Mutating a minibinder against an Actinomycetes cyclase

The target, a cyclase from an Actinomycetes bacterium: MSGHIMATLFIQHDVEDYDIWYAGYVSAEDLRQAHGYISKSLYRLEGSPNTIAAIHTFANRDQAAAFRDDPRLIERMHNIGVIGIPRVELYVEQE

The starting 86-residue minibinder: MSVEEVMERVEELVDELAEELGRKVEIEGSRFEKKTAHFMLKVGEDRAYLIMLKAPEDIDLKKDPEYLYEYMKEAIEAIREYLRRR

In silico complex, binder last:
Amino acid sequence: MSGHIMATLFIQHDVEDYDIWYAGYVSAEDLRQAHGYISKSLYRLEGSPNTIAAIHTFANRDQAAAFRDDPRLIERMHNIGVIGIPRVELYVEQE
Amino acid sequence: MSVEEVMERVEELVDELAEELGRKVEIEGSRFEKKTAHFMLKVGEDRAYLIMLKAPEDIDLKKDPEYLYEYMKEAIEAIREYLRRR
């Protein structure tokens, strides 16, 4: 297919306890796989390590949006100690 | 104030934000229970802000909707400030 453009979700939030959150993040693999994600990466903000950036790449914009909009995502975030107001931003690859 | 009236007030805040940004802004709820409420505030097609309320032990969100309103108002203001710094 010509014009296959990948999409990335940038998710940033604070967590109450990183180790608890990380165990929950690992357990959410079923949800990520249900949406067909291609890759994931985690980063902790230097100097404020309970601020997390999670990056997930998808084959296209629609898959990324479907993961973002899945109410099971916000439920899991709540249950694993995400606090504040998570930022979720969709980026599309530039050719 | 009723829950319905609170949500009308929240929609007014969303509309004000949309006008200020010149962008489509929508709010969707995915959970509303005694102790928890979850909303997604969508700005355009590419940004979402997740508002996750966990009420204190002595608050029932269905019986004290003013708490819900104040929380949503603070959350929307925080999002507005974040977007202004763009």

In the starting complex, the binder's third strand paired with the target's backbone at Pro86 and Val88. The binder's sheet covered a helical patch around the target's Ile74, Met77 and His78, with the target's Arg61, Arg68, Arg87 and Glu89 nearby. Nothing was measured in a laboratory, so every structure and outcome here was computed. Each mutant was compared with its parent, the best design up to that point.

The first mutant changed the binder's glutamate 45 to valine and tyrosine 82 to leucine. The backbone of Glu45, in a loop, had hydrogen-bonded to the target's Arg61 and Arg68, while Tyr82, in the second helix, had packed against and hydrogen-bonded to the target's Arg87. My guess from the prediction was that the pair weakened binding. No reliable complex emerged, and either loss of a polar side chain could have been responsible.

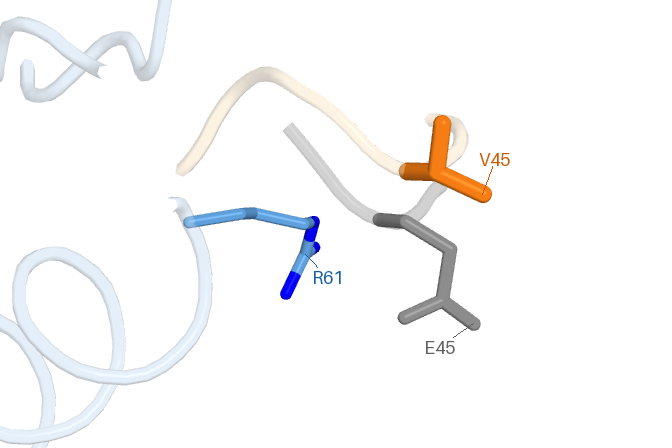
Glutamate 45 to valine beside the target's Arg61, with the old side chain gray, the new one orange and target residues blue. Throughout, dashed lines are the polar contacts of just the one model drawn; some don't hold up in repeat predictions, and the text doesn't count them.

The same loop residue was then changed alone, glutamate 45 to alanine. This substitution reduced predicted affinity, again leaving the binder's placement uncertain. Alanine keeps the backbone groups that made the hydrogen bonds, so glutamate probably contributed through loop shape or attraction to the target's arginines.

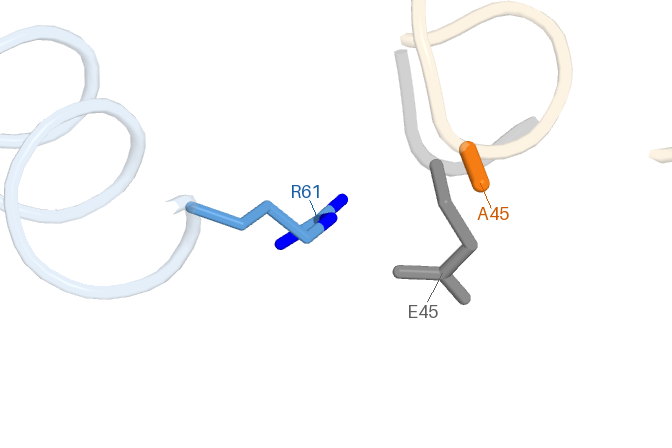
Glutamate 45 to alanine beside the target's Arg61.

Next came alanine 48 to glycine in the binder's third strand, where alanine had rested against the target's Arg68 and paired with the backbone of Val88. For this mutant, computed affinity fell, and no dependable pose was found. Glycine's flexibility may have loosened the pairing strand.

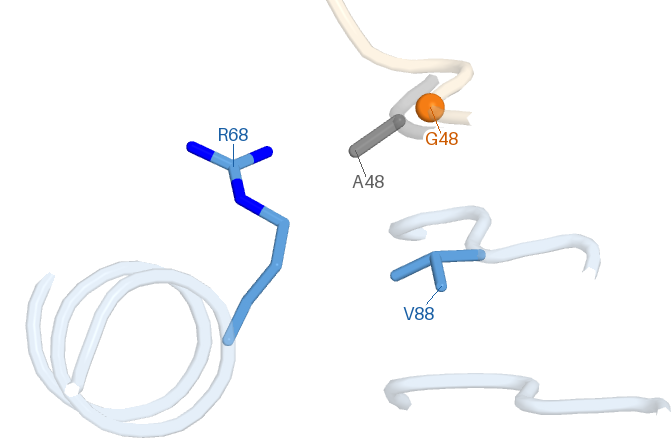
Alanine 48 to glycine with the target's Arg68 and Val88.

Another mutant combined alanine 48 to arginine with arginine 47 to glutamine, whose original side chain had lain against the target's Glu89. Were the binder to take on both, the expected result would be a loss of binding. The complex was unresolved; an arginine at 48 might have crowded and repelled the target's Arg68.

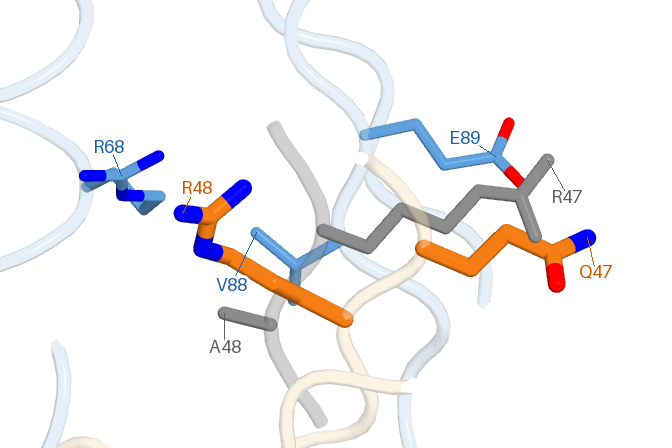
Alanine 48 to arginine and arginine 47 to glutamine with the target's Arg68, Val88 and Glu89.

Arginine 47 to glutamine was then tried alone, replacing the residue that met the target's Glu89. My reading of the prediction was that it greatly strengthened binding, and this mutant became the parent. Gln47 only grazed the target's Val88 and Glu89, but the binder's Arg86 gained a salt bridge to Glu89. Removing one arginine may have made room for the other. The result also pointed to Arg48 as the previous mutant's liability.

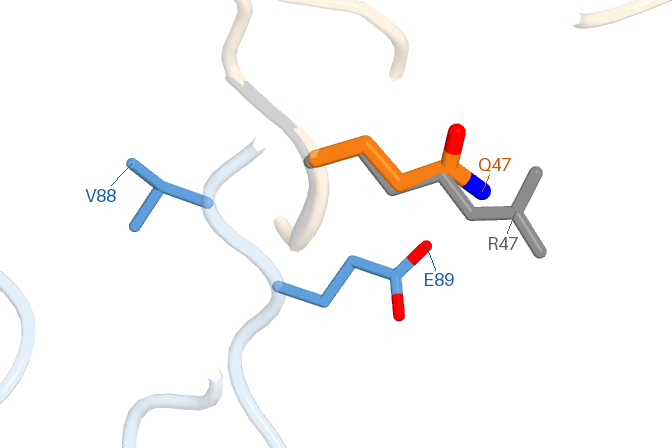
Arginine 47 to glutamine with the target's Val88 and Glu89.

In the binder's second strand, phenylalanine 39 to methionine altered a residue that had only brushed the target's Ile74. The substitution sharply reduced predicted affinity and gave no trustworthy pose. So slight a contact could not explain this; the ring may have supported the binder's own fold.

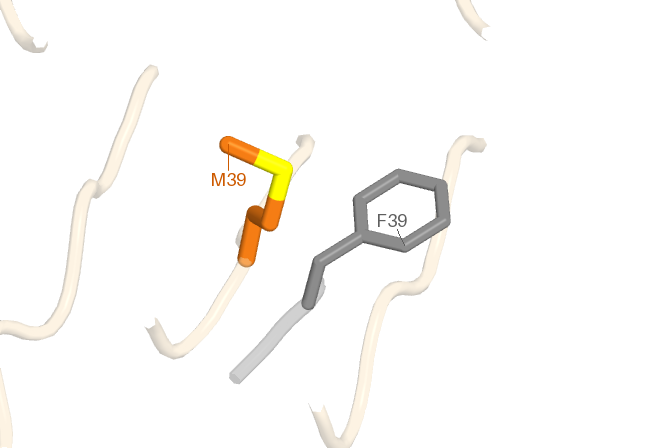
Phenylalanine 39 to methionine, with no target residue close enough to draw.

Tyrosine 49 to arginine was paired with alanine 75 to serine. The binder's Tyr49, on the third strand, had packed against the target's Ile85 and Arg87, while its helical Ala75 had skimmed Ile85. Computed affinity fell steeply, and the binder found no settled position. A positive charge beside the target's Arg87 was a plausible cause, though the mutations were not separated.

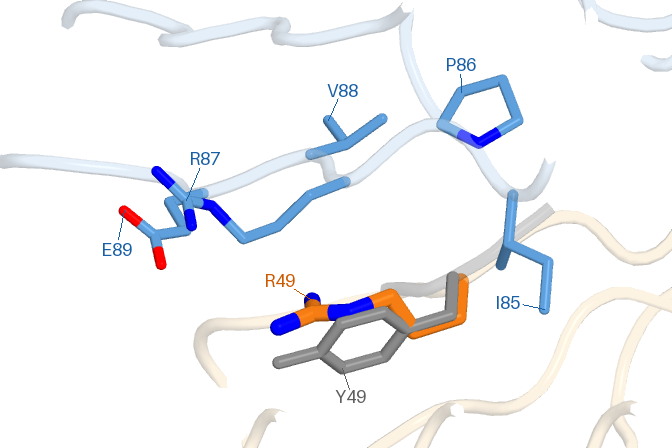
Tyrosine 49 to arginine, laid onto the parent's pose, with the target's Ile85 through Glu89.

The next mutant carried glutamine 47 to leucine and alanine 48 to leucine, replacing the binder residues beside the target's Glu89 and Arg68, respectively. Together they were expected to bring a large loss of binding. No convincing complex formed, perhaps because leucine was too bulky for position 48, although Leu47 could have contributed.

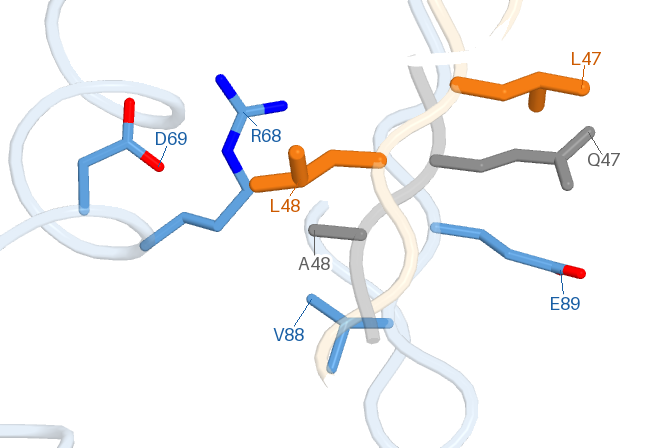
Glutamine 47 and alanine 48 to leucine with the target's Arg68, Asp69, Val88 and Glu89.

Phenylalanine 39 to leucine came with lysine 42 to arginine. On the binder's second strand, Phe39 had hardly met the target, whereas Lys42 had formed a salt bridge with the target's Asp69, close to the like-charged Arg68. My guess from the model was that the pair weakened binding severely. The pose was again uncertain. Losing the ring fitted the earlier methionine result, but a larger cation near Arg68 might also have hurt.

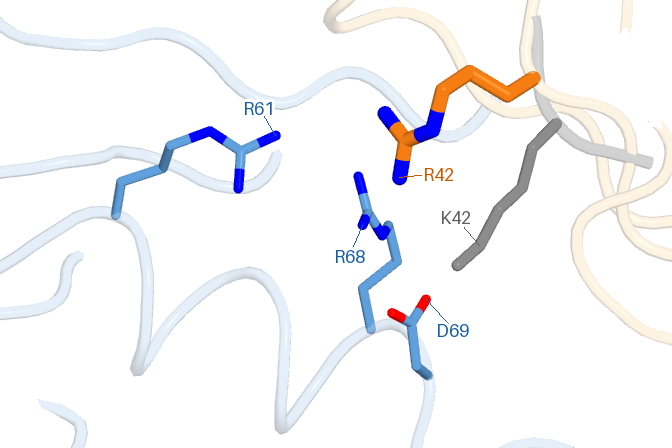
Lysine 42 to arginine with the target's Arg61, Arg68 and Asp69.

Aspartate 46 to serine was combined with tyrosine 82 to aspartate. The binder's loop residue Asp46 had paired with the backbone of the target's Leu90, and Tyr82 had leaned on the target's Arg87. These substitutions enhanced predicted affinity and were both carried forward. Ser46 kept the backbone bond and Asp82 formed a salt bridge with Arg87, while the binder's Ala48 lost its packing against Arg68. The new charge pair offered a likely explanation, but neither mutation was tested alone.

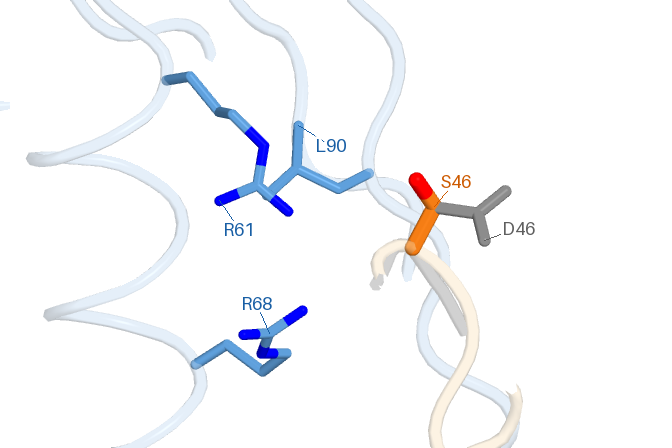
Aspartate 46 to serine with the target's Arg61, Arg68 and Leu90.

Methionine 52 to phenylalanine changed a third-strand residue nestled among the target's Ile74, Met77, His78, Val82 and Pro86. For this mutant, modelled affinity fell. Phenylalanine touched the same residues, so the contacts did not explain the drop; a rigid ring may have fitted less comfortably than flexible methionine.

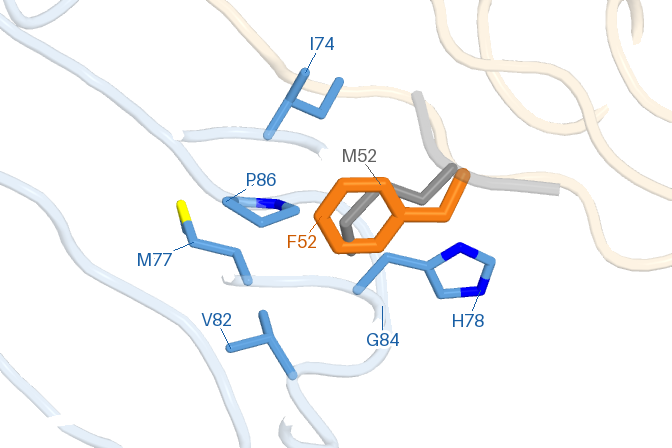
Methionine 52 to phenylalanine with target residues including Ile74, Met77, His78 and Pro86.

Glutamine 47 to histidine and alanine 48 to aspartate revisited the binder's light contact with the target's Glu89 and its backbone bond to Val88. Adopting both was predicted to cost a great deal of binding. No reliable pose remained. Even a charge complementary to the target's Arg68 did not help in this pair, perhaps because aspartate favors strands poorly.

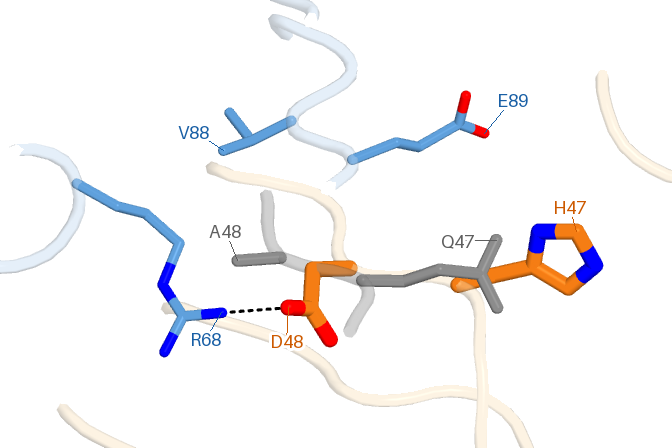
Glutamine 47 to histidine and alanine 48 to aspartate with the target's Arg68, Val88 and Glu89.

Arginine 31 to leucine accompanied leucine 53 to valine. The binder's first-strand Arg31 had made a salt bridge with the target's Glu75, and Leu53 had grazed His78. I read the prediction as leaving binding about unchanged, and the parent stayed. Leu31 made no lasting contact, while Val53 still grazed His78. The binder's Ser30 lost the target's Pro71, and its Met52 traded Met77 for Ile83. The salt bridge seemed dispensable, unless other changes offset its loss.

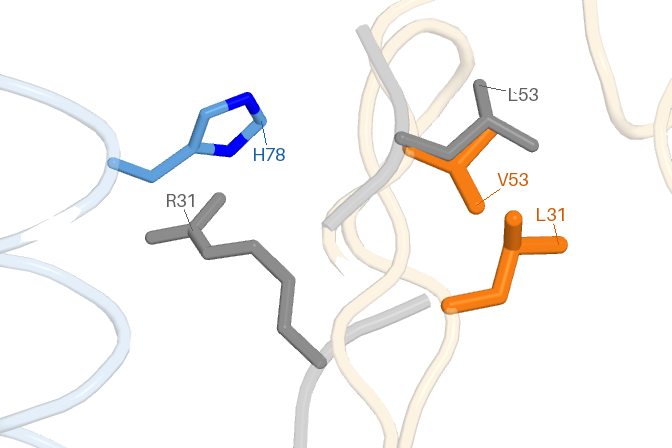
Arginine 31 to leucine and leucine 53 to valine near the target's His78, with the old binder laid onto the new pose.

Methionine 52 to glutamine, at the hydrophobic patch, was joined by lysine 54 to proline, where lysine had by then only skimmed the target's His78. The substitutions greatly reduced predicted affinity. Gln52 hydrogen-bonded to the backbone of His78 but lost the target's Met77, Val82 and Pro86. Pro54 packed against His78, and the binder's His38 lost its hydrogen bond to that residue. Reduced nonpolar packing and a proline-distorted strand could both have mattered.

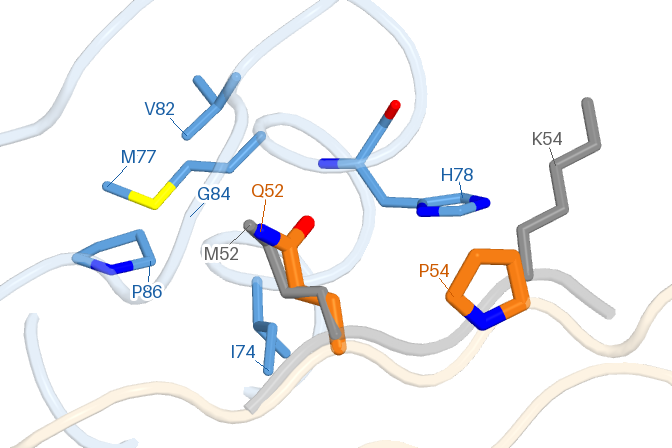
Methionine 52 to glutamine and lysine 54 to proline with target residues including Ile74, Met77, His78 and Pro86.

Methionine 52 to glutamine was also paired with leucine 53 to glutamate, next to the target's His78. Computed affinity fell relative to the parent. Glu53 barely reached His78. Gln52 kept the target's Ile74, His78 and Pro86 and hydrogen-bonded to the backbones of His78 and Val82, but lost Met77. Both glutamine mutants suggested that polar bonds were a poor trade for methionine's packing, though neither isolated it.

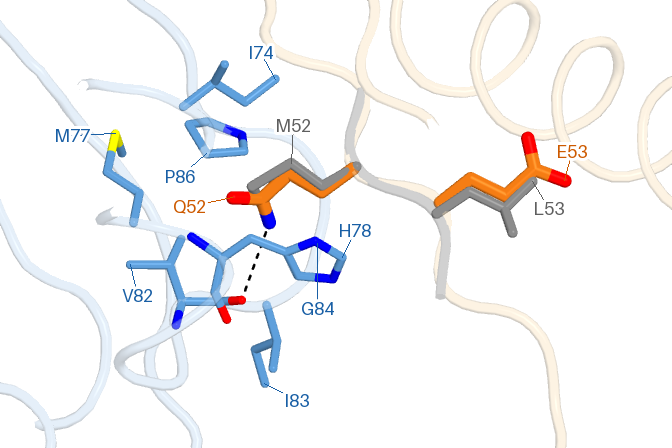
Methionine 52 to glutamine and leucine 53 to glutamate with target residues including Ile74, His78, Val82 and Pro86.

Tyrosine 49 to isoleucine replaced the binder's ring lying against the target's Ile85 and Arg87. Were the binder to take this on, a large loss of binding would be expected. The complex could not be placed with confidence. As with arginine here, the missing feature may have been a broad aromatic face.

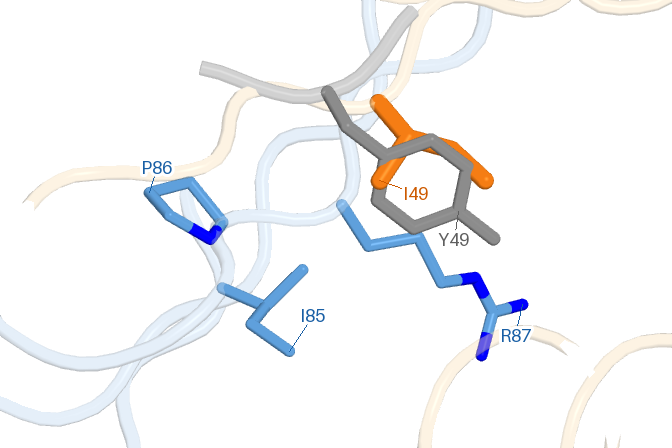
Tyrosine 49 to isoleucine with the target's Ile85, Pro86 and Arg87.

Aspartate 82 to glutamate lengthened the binder's salt-bridge partner for the target's Arg87. My guess from the model was that it weakened binding drastically. Glu82 scarcely touched Arg87 and the bridge was gone, suggesting that the charge had to sit at the right distance.

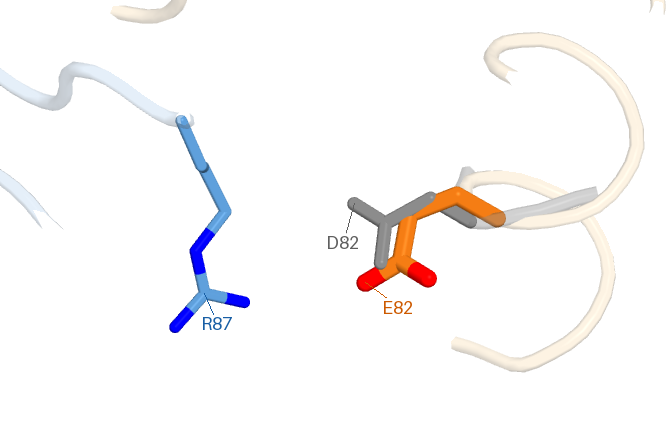
Aspartate 82 to glutamate with the target's Arg87.

Glycine 29 to methionine was combined with leucine 50 to tryptophan. The binder's first-strand Gly29 had made no regular target contact, while its third-strand Leu50 had packed against the target's Ile74, Met77, Pro86 and Val88. These substitutions enhanced predicted affinity and were kept. Trp50 preserved those contacts and the backbone bond to Pro86, and reached the target's Ile11 and Leu73, although the binder's Met52 lost Met77. Met29 stayed clear of the target. Fuller filling of a hydrophobic pocket was the likely reason, but tryptophan was not tested alone.

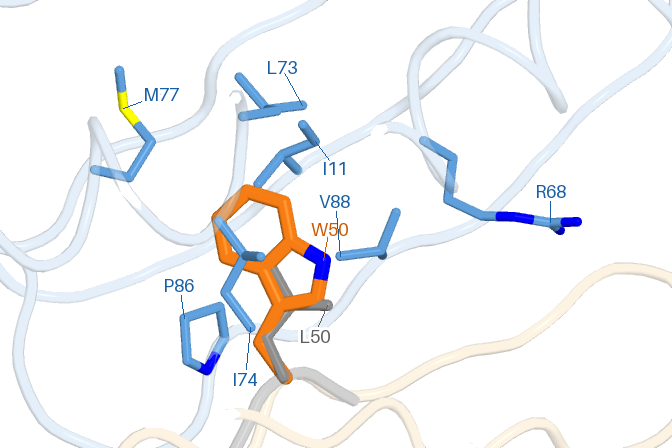
Leucine 50 to tryptophan with target residues including Ile11, Leu73, Ile74, Met77, Pro86 and Val88.

That mutant was the best overall, with a confidently modelled interface and far stronger predicted binding than the start. It carried Met29, Ser46, Gln47, Trp50 and Asp82.

Its sequence: MSVEEVMERVEELVDELAEELGRKVEIEMSRFEKKTAHFMLKVGESQAYWIMLKAPEDIDLKKDPEYLYEYMKEAIEAIREDLRRR

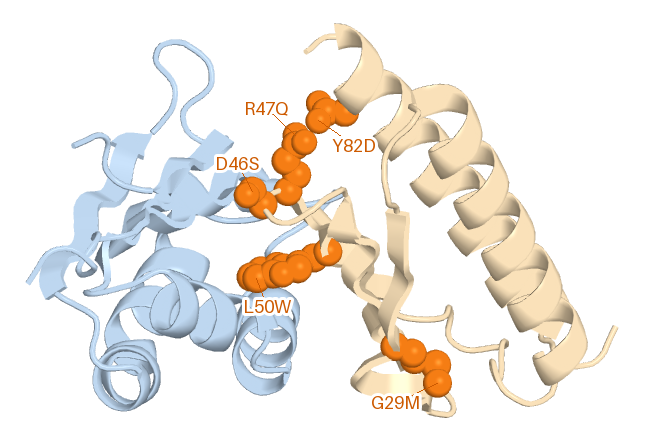
The final complex, with the target pale blue, the binder pale orange and the mutated side chains as orange spheres.

For this target, the predictions favored a binder whose positions 46, 48 and 50 paired with the backbones of the target's Leu90, Val88 and Pro86. On the binder, they favored tryptophan at 50 and methionine at 52 for the hydrophobic patch, alanine at 48 and tyrosine at 49, with His38 hydrogen-bonded to the target's His78. Around that core, they favored the binder's Glu45 near the target's Arg61, a short acid at 82 for Arg87, and neutral glutamine at 47, with the binder's Arg86 meeting Glu89. They argued against replacing the binder's Phe39 or Tyr49, putting glycine or larger side chains at 48, placing a ring or polar group at 52, and lengthening the acid at 82.